# Nanobody substitutions against a ribosomal protein domain

A histidine on a β-strand stood at the centre of the binding site, flanked by hydrophobic patches and a charged helix. It belonged to the target, a ribosomal protein eL8/eL30/eS12/Gadd45 domain-containing protein.

Target sequence: MAPQKKTKKDANSINSKLALVMKSGKVTLGYKSTLKSLRSGKAKLIIIAGNTPPLRKSELEYYSMLSKAPIHHFSGNNIELGTACGKLFRCSTMAILDAGDSDILSDQQA

Starting nanobody (VHH): QVQLVESGGGLVQAGGSLRLSCAASGLSLSIWVTAWFRRAPGKEREFVAAIDGLDGTTYYADSVKGRFTISRDHAKNTVSLQMNSLRPEDTAVYYCAALYGPAENLEEMEDKALYWGQGTRVTVSA

Backbone model:
């Protein structure tokens, strides 16, 4: 039997974790909806693409600081982040509201 | 109720090694950027090293690059700083911090810190 679970766990890239959140969790995609989720306290983790405009980045960081929700700077551009979320459109900003079956928000989940 | 607790400081001779540890409770270091800062006597606090909890990206100040290694343990919710080839100028109080995100340059890293530990003292004798 191939060690597929171990291989997937060892390849535990952010892209794999995002794909699972898209299947089993709750996310919001887009700048304005992400800000709304930060203001309402529902955002658990913010992800922004590497080419996010500086003004938008600064505003997101400000609200991340106030809501105490960490912000992760994705290594790829908005095309690559959109693809990581399984979408055919660009995504520059997203919020994870509920991880579902993904361990992206926890290092203690089995 | 967030706490960051540093440990592993002490006295060591130049050329020696120490391993610092930062244990977190009340937040997951797996999604935060965890950083080490230090303050030498009479100097401003400076950035030492950081690790992005999600993708493992590491950042080092030029003064410690090649000598210090930052790492983390998901299961224990800890971040460690392995300090090798220590020099007297590494003498400082070392602080662990949780940053809500990385900065574009090392000078801005401290501005991102939301939570701080109390510090652990490292003394490197000649």
């Amino acid at each position: 039997m191939a060690p597929q679970k171990k291989t997937k766990k060892d390849a535990n890239s952010i892209n794999s974790k995002l794909a699972l959140v898209m299947k089993s969790g709750k996310v919001t995609l887009g700048y304005k909806s992400t800000l709304k989720s930060l203001r309402s306290g529902k955002a658990k983790l913010i992800i922004i693409a590497g080419n996010t405009p500086p003004l938008r980045k600064s505003e997101l960081e400000y609200y991340s600081m106030l809501s105490k929700a960490p912000i992760h700077h994705f290594s790829g551009n908005n095309i690559e982040l959109g693809t990581a979320c399984g979408k055919l459109f660009r995504c520059s900003t997203m919020a994870i509201l509920d991880a579902g079956d993904s361990d992206i928000l926890s290092d203690q989940q089995a | 109720q967030v706490q960051l607790v540093e440990s592993g400081g002490g006295l060591v001779q130049a050329g020696g090694s120490l391993r610092l540890s930062c244990a977190a409770s009340g937040l997951s270091l797996s999604i935060w950027v965890t950083a080490w800062f230090r303050r030498a006597p009479g100097k401003e606090r400076e950035f030492v090293a950081a690790i992005d909890g999600l993708d493992g990206t590491t950042y080092y100040a030029d003064s410690v690059k090649g000598r210090f290694t930052i790492s983390r343990d998901h299961a224990k919710n800890t971040v460690s700083l392995q300090m090798n080839s220590l020099r007297p100028e590494d003498t400082a109080v070392y602080y662990c911090a949780a940053l809500y995100g990385p900065a574009e340059n090392l000078e801005e890293m401290e501005d991102k810190a939301l939570y701080w530990g109390q510090g652990t003292r490292v003394t490197v004798s000649a």

All structures, gains, losses and neutral effects described here were computational estimates, not measurements. Numbering ran sequentially along each chain rather than by an antibody scheme, and every substitution was in the binder.

## Candidate 1

The starting design, as the first lead, received p.Asp52Glu and p.Leu114Ile. Asp52 in CDR2 had hydrogen-bonded to target His72, and Leu114 in CDR3 had rested against target Met65 and Lys68. This variant was predicted to be a far weaker binder. No reliable pose emerged, leaving the cause unresolved.

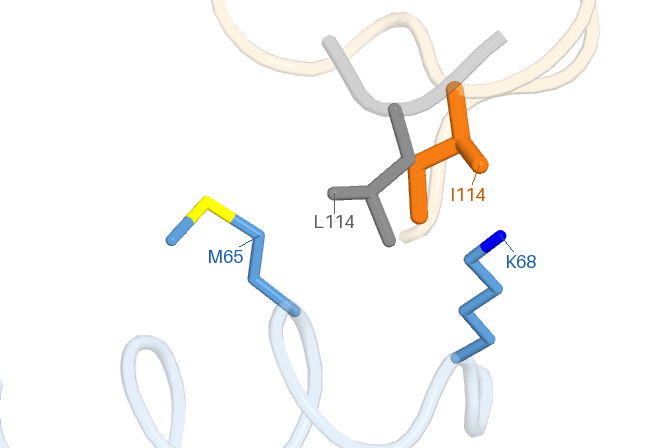
The p.Leu114Ile site beside target Met65 and Lys68, with the old side chain gray, the new one orange and target residues blue. Throughout, dashed lines are the polar contacts of just the one model drawn; a bond that most other predictions lack is treated as absent in the text.

## Candidate 2

Here p.Ser30Asn accompanied p.Tyr100Val. Ser30 in CDR1 had lacked a stable contact, while Tyr100 in CDR3 had covered target Glu61 and Met65 and paired backbones with target Ile71. Once both were introduced, the modelled interaction weakened. Placement became uncertain, perhaps because valine could not cover the helix as an aromatic ring did.

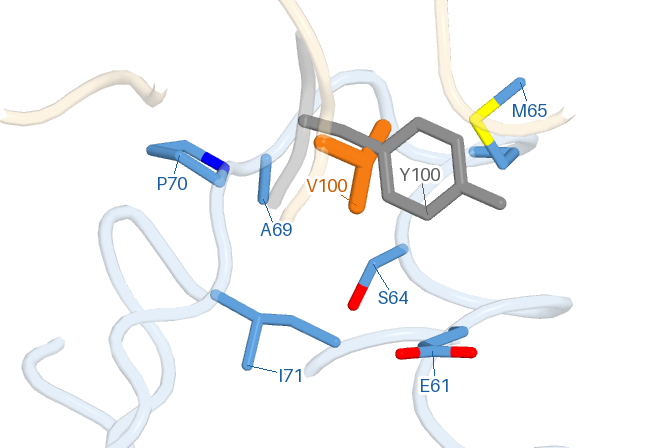
The p.Tyr100Val site with target Glu61, Met65 and Ile71.

## Candidate 3

CDR1 received p.Ser28Asn and p.Ile31Thr. Ser28 had grazed target Leu105 and Ser106, and Ile31 had nestled against target Pro70 and Leu105. Predicted affinity fell sharply. No dependable pose remained; threonine's hydroxyl may have suited that hydrophobic patch poorly.

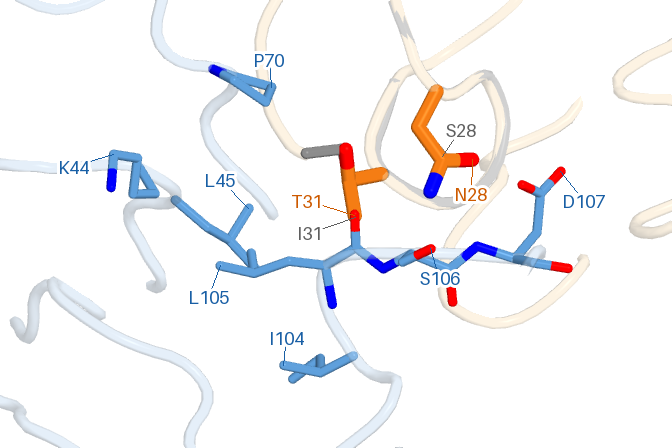
Substitutions p.Ile31Thr and p.Ser28Asn, overlaid on the earlier pose near target Pro70, Leu105 and Ser106.

## Candidate 4

This candidate combined p.Ser28Ala and p.Gly101Ser. Ser28 had only skimmed target Leu105 and Ser106, as CDR3's Gly101 had target Ile71. The computed binding outlook was strongly positive, and this became the current lead. Ala28 met target Asp107, while Ser101 hydrogen-bonded to target Glu61 and His73. A small hydroxyl bridging helix and strand plausibly helped, although neither substitution was tested alone.

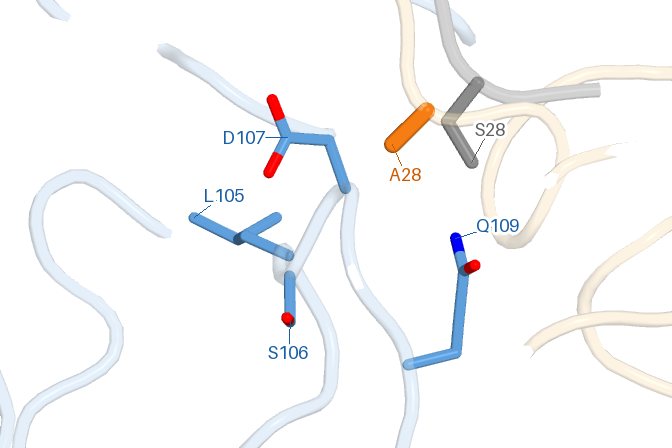
The p.Ser28Ala site with target Leu105, Ser106 and Asp107.

## Candidate 5

CDR3 received p.Ser101Leu and p.Glu107Lys. Ser101 had bridged target Glu61 and His73, and Glu107 had brushed target Met1. The pair greatly reduced predicted binding. The pose was unresolved, but leucine's side chain could not supply serine's hydrogen bonds, and the charge reversal may also have mattered.

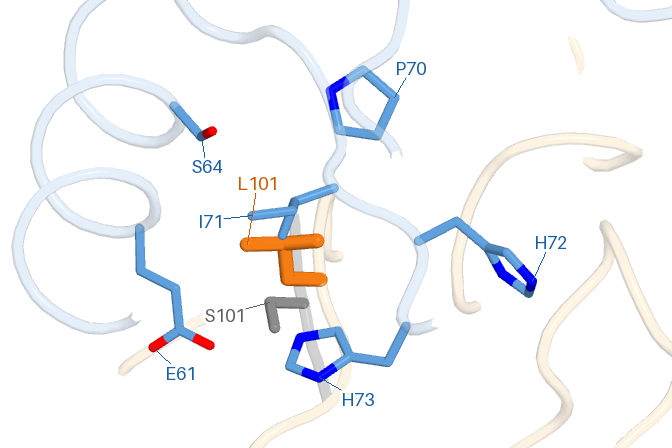
Substitution p.Ser101Leu, overlaid on the earlier pose near target Glu61 and His73.

## Candidate 6

The same bridging serine and peripheral glutamate were changed by p.Ser101Gly and p.Glu107Arg. This variant was modelled as a weaker binder than the current lead. Gly101 scarcely reached target Ile71, and Arg107 found no lasting partner. The loss fitted a role for the serine hydroxyl without isolating it.

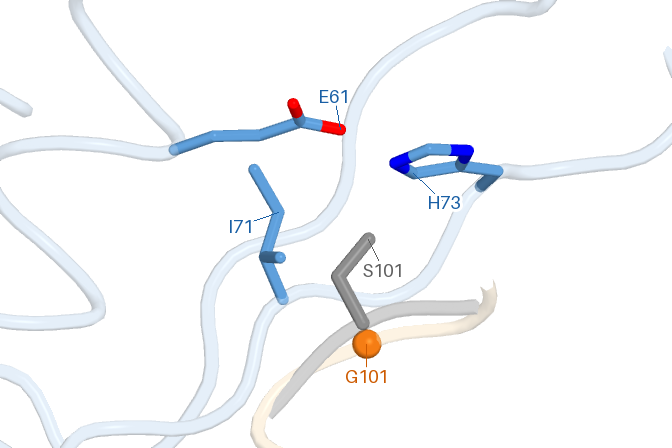
The p.Ser101Gly site with target Glu61, Ile71 and His73.

## Candidate 7

CDR2 received p.Asp55Glu and p.Tyr59Leu. Asp55 had leaned on target His72, and Tyr59 on target Pro3. Once these were introduced, the predicted interaction weakened greatly. Glu55 reached target Ile14 and hydrogen-bonded to target His72 and Ser75, but Leu59 only grazed target Ala2. The pose shifted and binder Trp32 lost target Lys68, costs that possibly outweighed the added bonds.

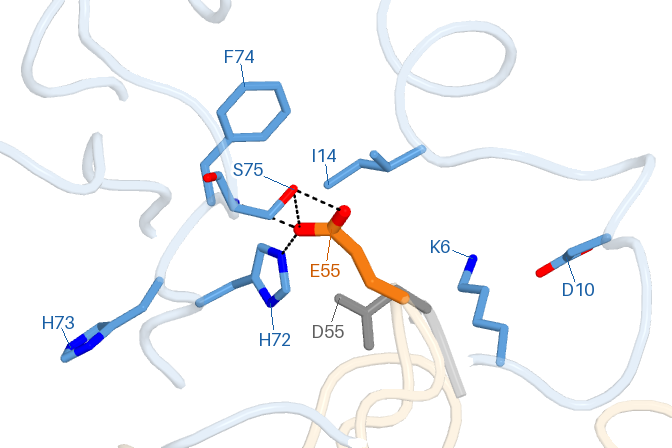
The p.Asp55Glu site with target Ile14, His72 and Ser75.

## Candidate 8

A lone p.Ser101Lys replaced the serine bonded to target Glu61 and His73. With lysine in place, computed affinity fell. Lys101 formed a salt bridge to target Glu61, but the binder moved: its Tyr100 and Lys112 lost that glutamate, and its Pro102 lost target His73. The long side chain apparently gained one interaction at its neighbours' expense.

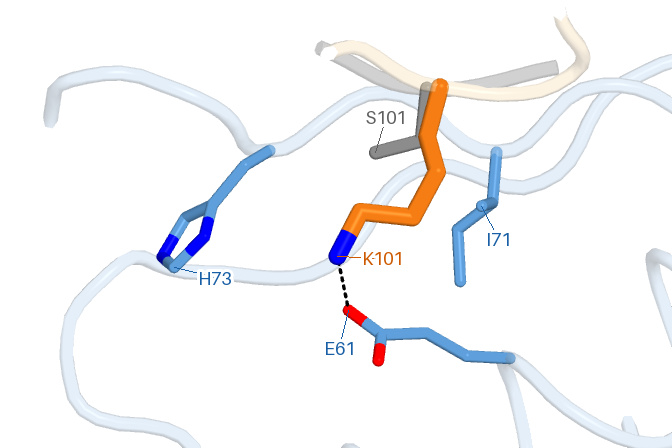
The p.Ser101Lys site with target Glu61, Ile71 and His73.

## Candidate 9

Next came p.Ile31Asp and p.Asp55Met. Ile31 had sat against target Leu45, Pro70 and Leu105, and Asp55 against target His72. The predicted binding outlook was strongly negative. The binder could not be placed reliably; a carboxylate in the hydrophobic patch was one plausible cause.

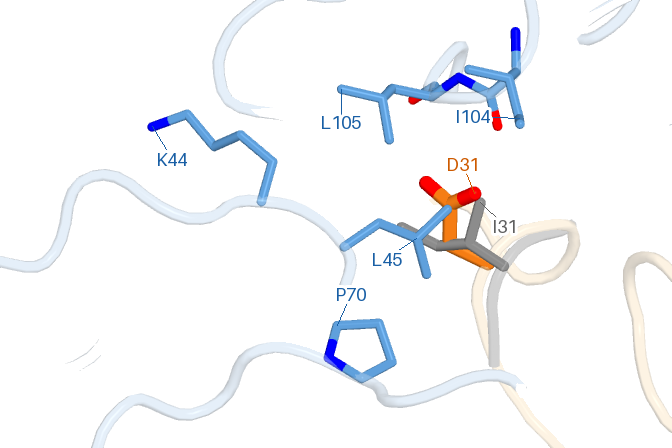
Substitution p.Ile31Asp, overlaid on the earlier pose near target Leu45, Pro70 and Leu105.

## Candidate 10

CDR3 received p.Pro102Ile and p.Glu104Asp. Pro102 had contacted target His73, and Glu104 had formed a salt bridge with target Lys57. Together they boosted predicted binding and were carried into the current lead. Both new residues kept the same partners, so the contacts did not explain the gain.

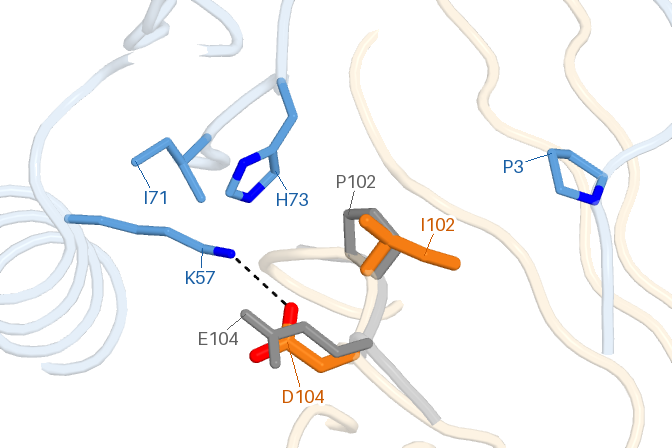
Substitutions p.Pro102Ile and p.Glu104Asp with target Lys57 and His73.

## Candidate 11

Substitutions p.Leu106Asp and p.Asp111Ala changed CDR3 residues with no persistent target contact. Predicted binding was about the same as for the current lead, which was retained. Asp106 paired backbones with target Met1, Ala111 stayed unengaged, and binder Asn77 gained a hydrogen bond to target Asp107. These peripheral contacts seemingly brought little net benefit.

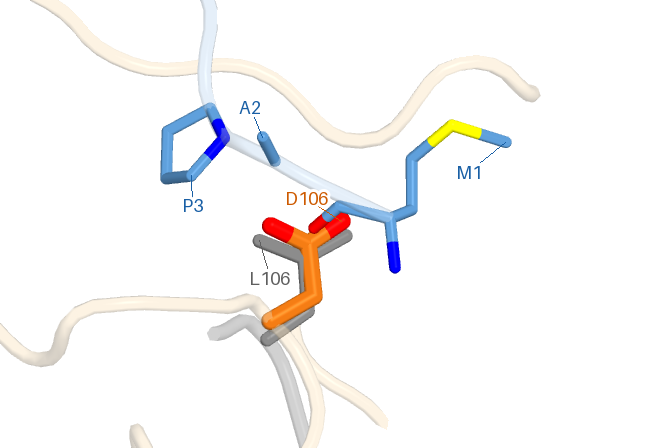
The p.Leu106Asp site with target Met1, Ala2 and Pro3.

## Candidate 12

Here p.Trp32Met accompanied p.Leu114Val. Trp32 in CDR1 had lain against target Lys68 and Pro70, with Leu114 touching the same lysine. Once both were introduced, the modelled interaction weakened severely. No trustworthy pose emerged; the smaller side chains may have left that surface poorly covered.

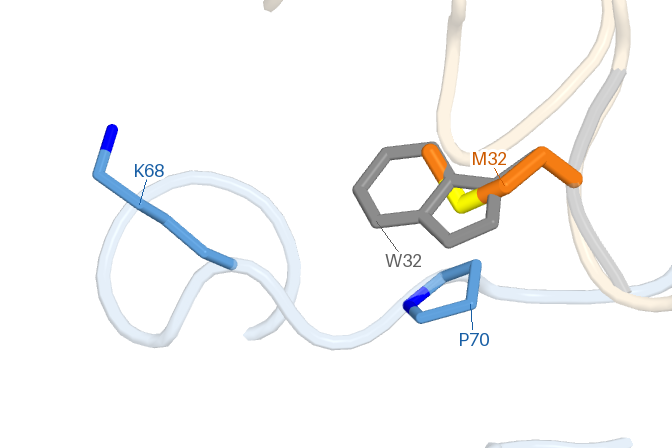
Substitution p.Trp32Met, overlaid on the earlier pose near target Lys68 and Pro70.

## Candidate 13

This candidate carried p.Ser30Asn and p.Leu54Glu. Ser30 by now hydrogen-bonded to the backbone of target Ser106, while CDR2's Leu54 sat among target Ile14, Leu45, His72 and Ile104. Expected affinity fell steeply. The pose was uncertain, but burying a charge in Leu54's largely nonpolar niche would probably have been costly.

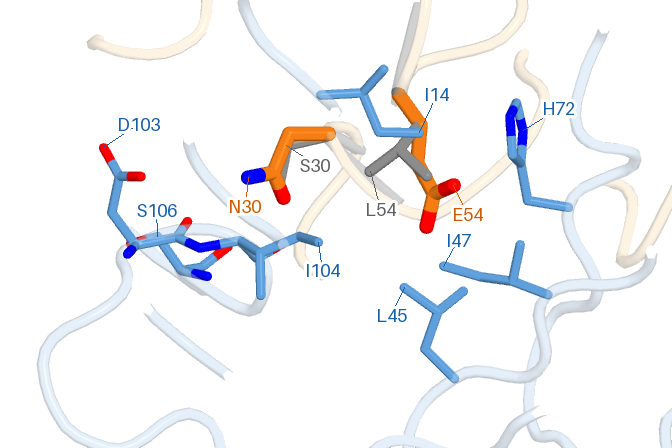
Substitutions p.Leu54Glu and p.Ser30Asn, overlaid on the earlier pose near target Ile14, Leu45, Ile104 and Ser106.

## Candidate 14

Next came p.Ile31Leu and p.Ser101Thr. Ile31 had touched target Leu45, Pro70 and Leu105, and Ser101 had bonded to target Glu61 and His73. The computed binding outlook was strongly negative. Leu31 lost target Leu45, and Thr101 kept the bond to the histidine but merely touched the glutamate. Exact shape appeared to matter at one or both positions.

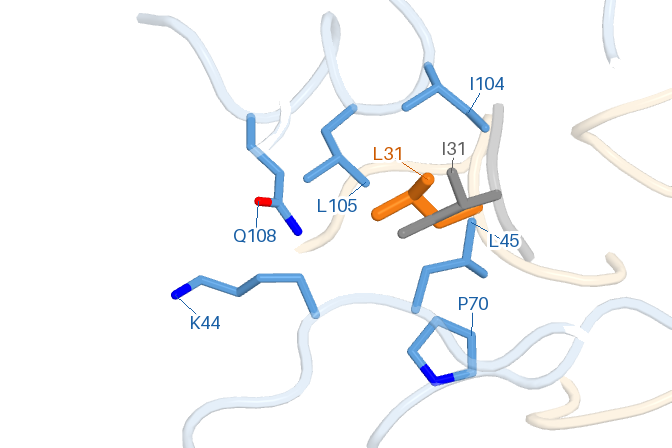
The p.Ile31Leu site with target Leu45, Pro70 and Leu105.

## Candidate 15

Here p.Ile31Thr joined p.Asp55Thr. Ile31 had occupied its hydrophobic patch, while Asp55 lay against target His72 and by now formed a salt bridge with target Lys6. The pair greatly reduced predicted binding. Thr31 lost target Pro70, and Thr55 lost the salt bridge and most histidine contact. Either loss could have contributed.

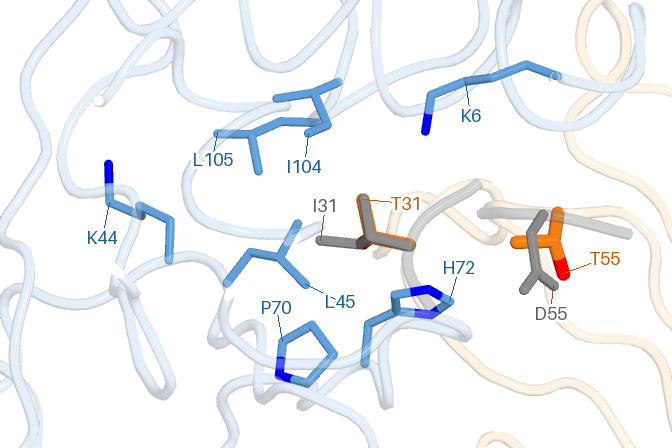
Substitutions p.Ile31Thr and p.Asp55Thr with target Lys6, Pro70 and His72.

## Candidate 16

CDR2 received p.Asp52Tyr and p.Thr58Gln. Asp52 had hydrogen-bonded to target His72, and Thr58 had brushed target Gln4. This variant was predicted to be a weaker binder than the current lead. Tyr52 touched target His72 and His73 but bonded only to the latter, while Gln58 met target Lys6. The added packing perhaps failed to replace the original hydrogen bond.

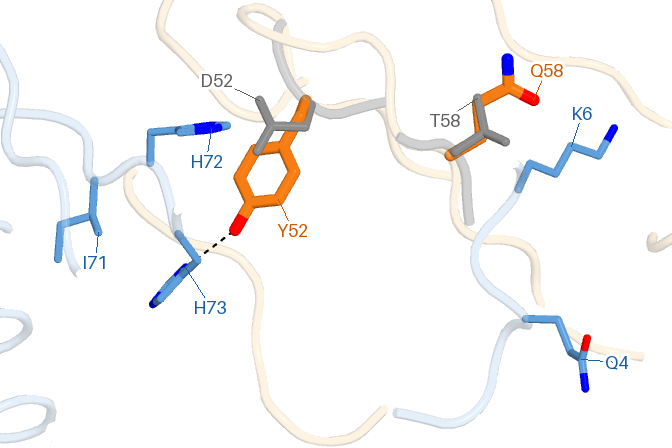
Substitutions p.Asp52Tyr and p.Thr58Gln with target Lys6, His72 and His73.

## Candidate 17

This candidate paired p.Ile31Thr with p.Asp55Val. Ile31 had contacted target Leu45, Pro70 and Leu105, and Asp55 had engaged target Lys6 and His72. Once both were introduced, the computed interaction weakened. Thr31 again missed target Pro70, and binder Leu54 lost target Leu45. Val55 lacked the salt bridge but lay against target Ile14 and His72, possibly explaining a smaller decline than in candidate 15.

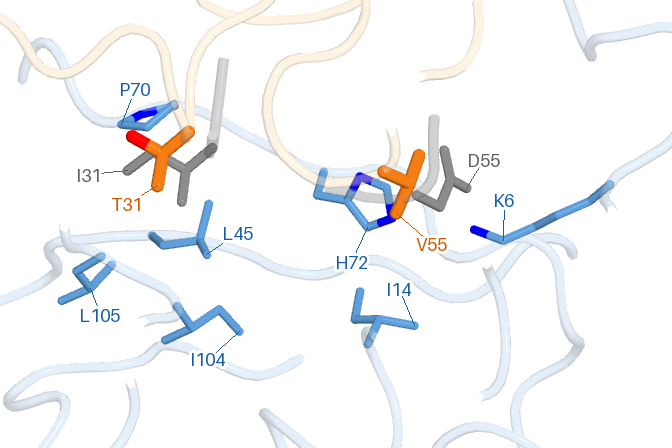
Substitutions p.Ile31Thr and p.Asp55Val with target Ile14, Leu45, Pro70 and His72.

## Candidate 18

A lone p.Gly56Phe changed a CDR2 residue without a stable target contact. Predicted affinity rose, and this became the current lead. Phe56 only grazed target Asp10, but in the binder's framework His74 paired backbones with target Gln109 and Asn77 met target Asp107. The ring's own contact explained little, suggesting an indirect effect.

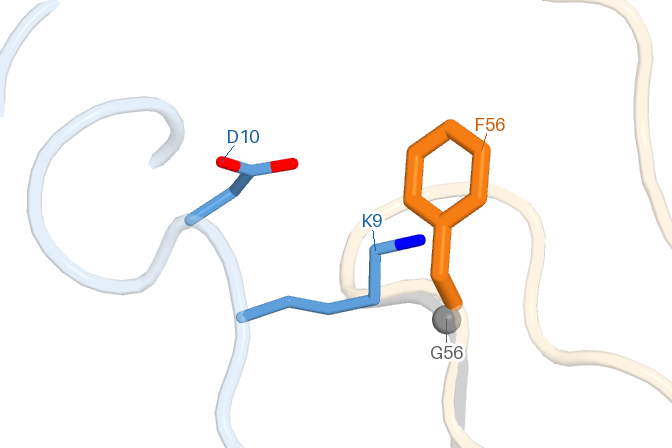
The p.Gly56Phe site with target Lys9 and Asp10.

## Candidate 19

Here p.Ser30Tyr accompanied p.Asp104Val. Ser30 had bonded to the backbone of target Ser106, and Asp104 had paired with target Lys57. The modelled binding outlook was strongly negative. Tyr30 hydrogen-bonded to target Lys17 and lay along target Ile104, Ser106 and Asp107, while Val104 found no steady partner. Binder Leu54, His74 and Asn77 lost contacts with the target's C-terminal tail. Crowding there and the missing salt bridge were both plausible causes.

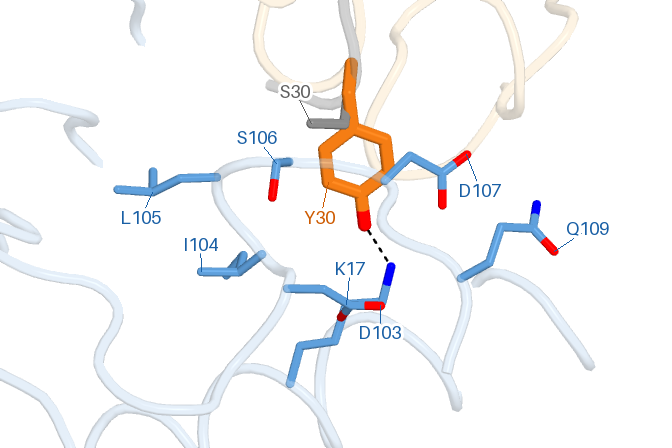
The p.Ser30Tyr site with target Lys17, Ile104, Ser106 and Asp107.

## What the predictions favored

Candidate 18 was the best design overall, carrying p.Ser28Ala, p.Gly56Phe, p.Gly101Ser, p.Pro102Ile and p.Glu104Asp. It was predicted to bind far better than the start, with a confidently modelled interface.

Final sequence: QVQLVESGGGLVQAGGSLRLSCAASGLALSIWVTAWFRRAPGKEREFVAAIDGLDFTTYYADSVKGRFTISRDHAKNTVSLQMNSLRPEDTAVYYCAALYSIADNLEEMEDKALYWGQGTRVTVSA

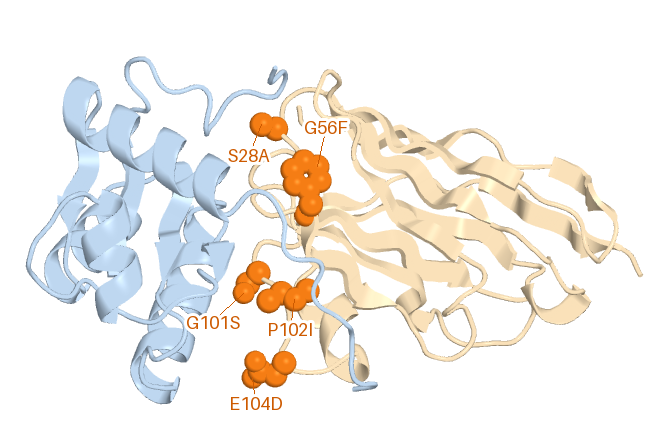
The final complex, with the target pale blue, the binder pale orange and side chains differing from the start as orange spheres.

The predictions favored closely fitted hydrophobic side chains: binder Ile31 against target Leu45, Pro70 and Leu105, and binder Leu54 among target Ile14, Leu45, His72 and Ile104. They also favored keeping the bulk of binder Trp32 and Leu114 around target Lys68, and binder Tyr100 over the helix. Phenylalanine was preferred to glycine at binder position 56, for unclear reasons.

Among polar contacts, they favored a small hydroxyl at binder position 101 bridging target Glu61 and His73, and binder aspartates at 52, 55 and 104 facing target His72, Lys6 and Lys57, respectively. Because most substitutions came in pairs, these assignments remained largely inferences. The predictions argued against polar or charged groups in the hydrophobic patches, larger residues at binder positions 30 and 101, and new contacts that displaced established ones.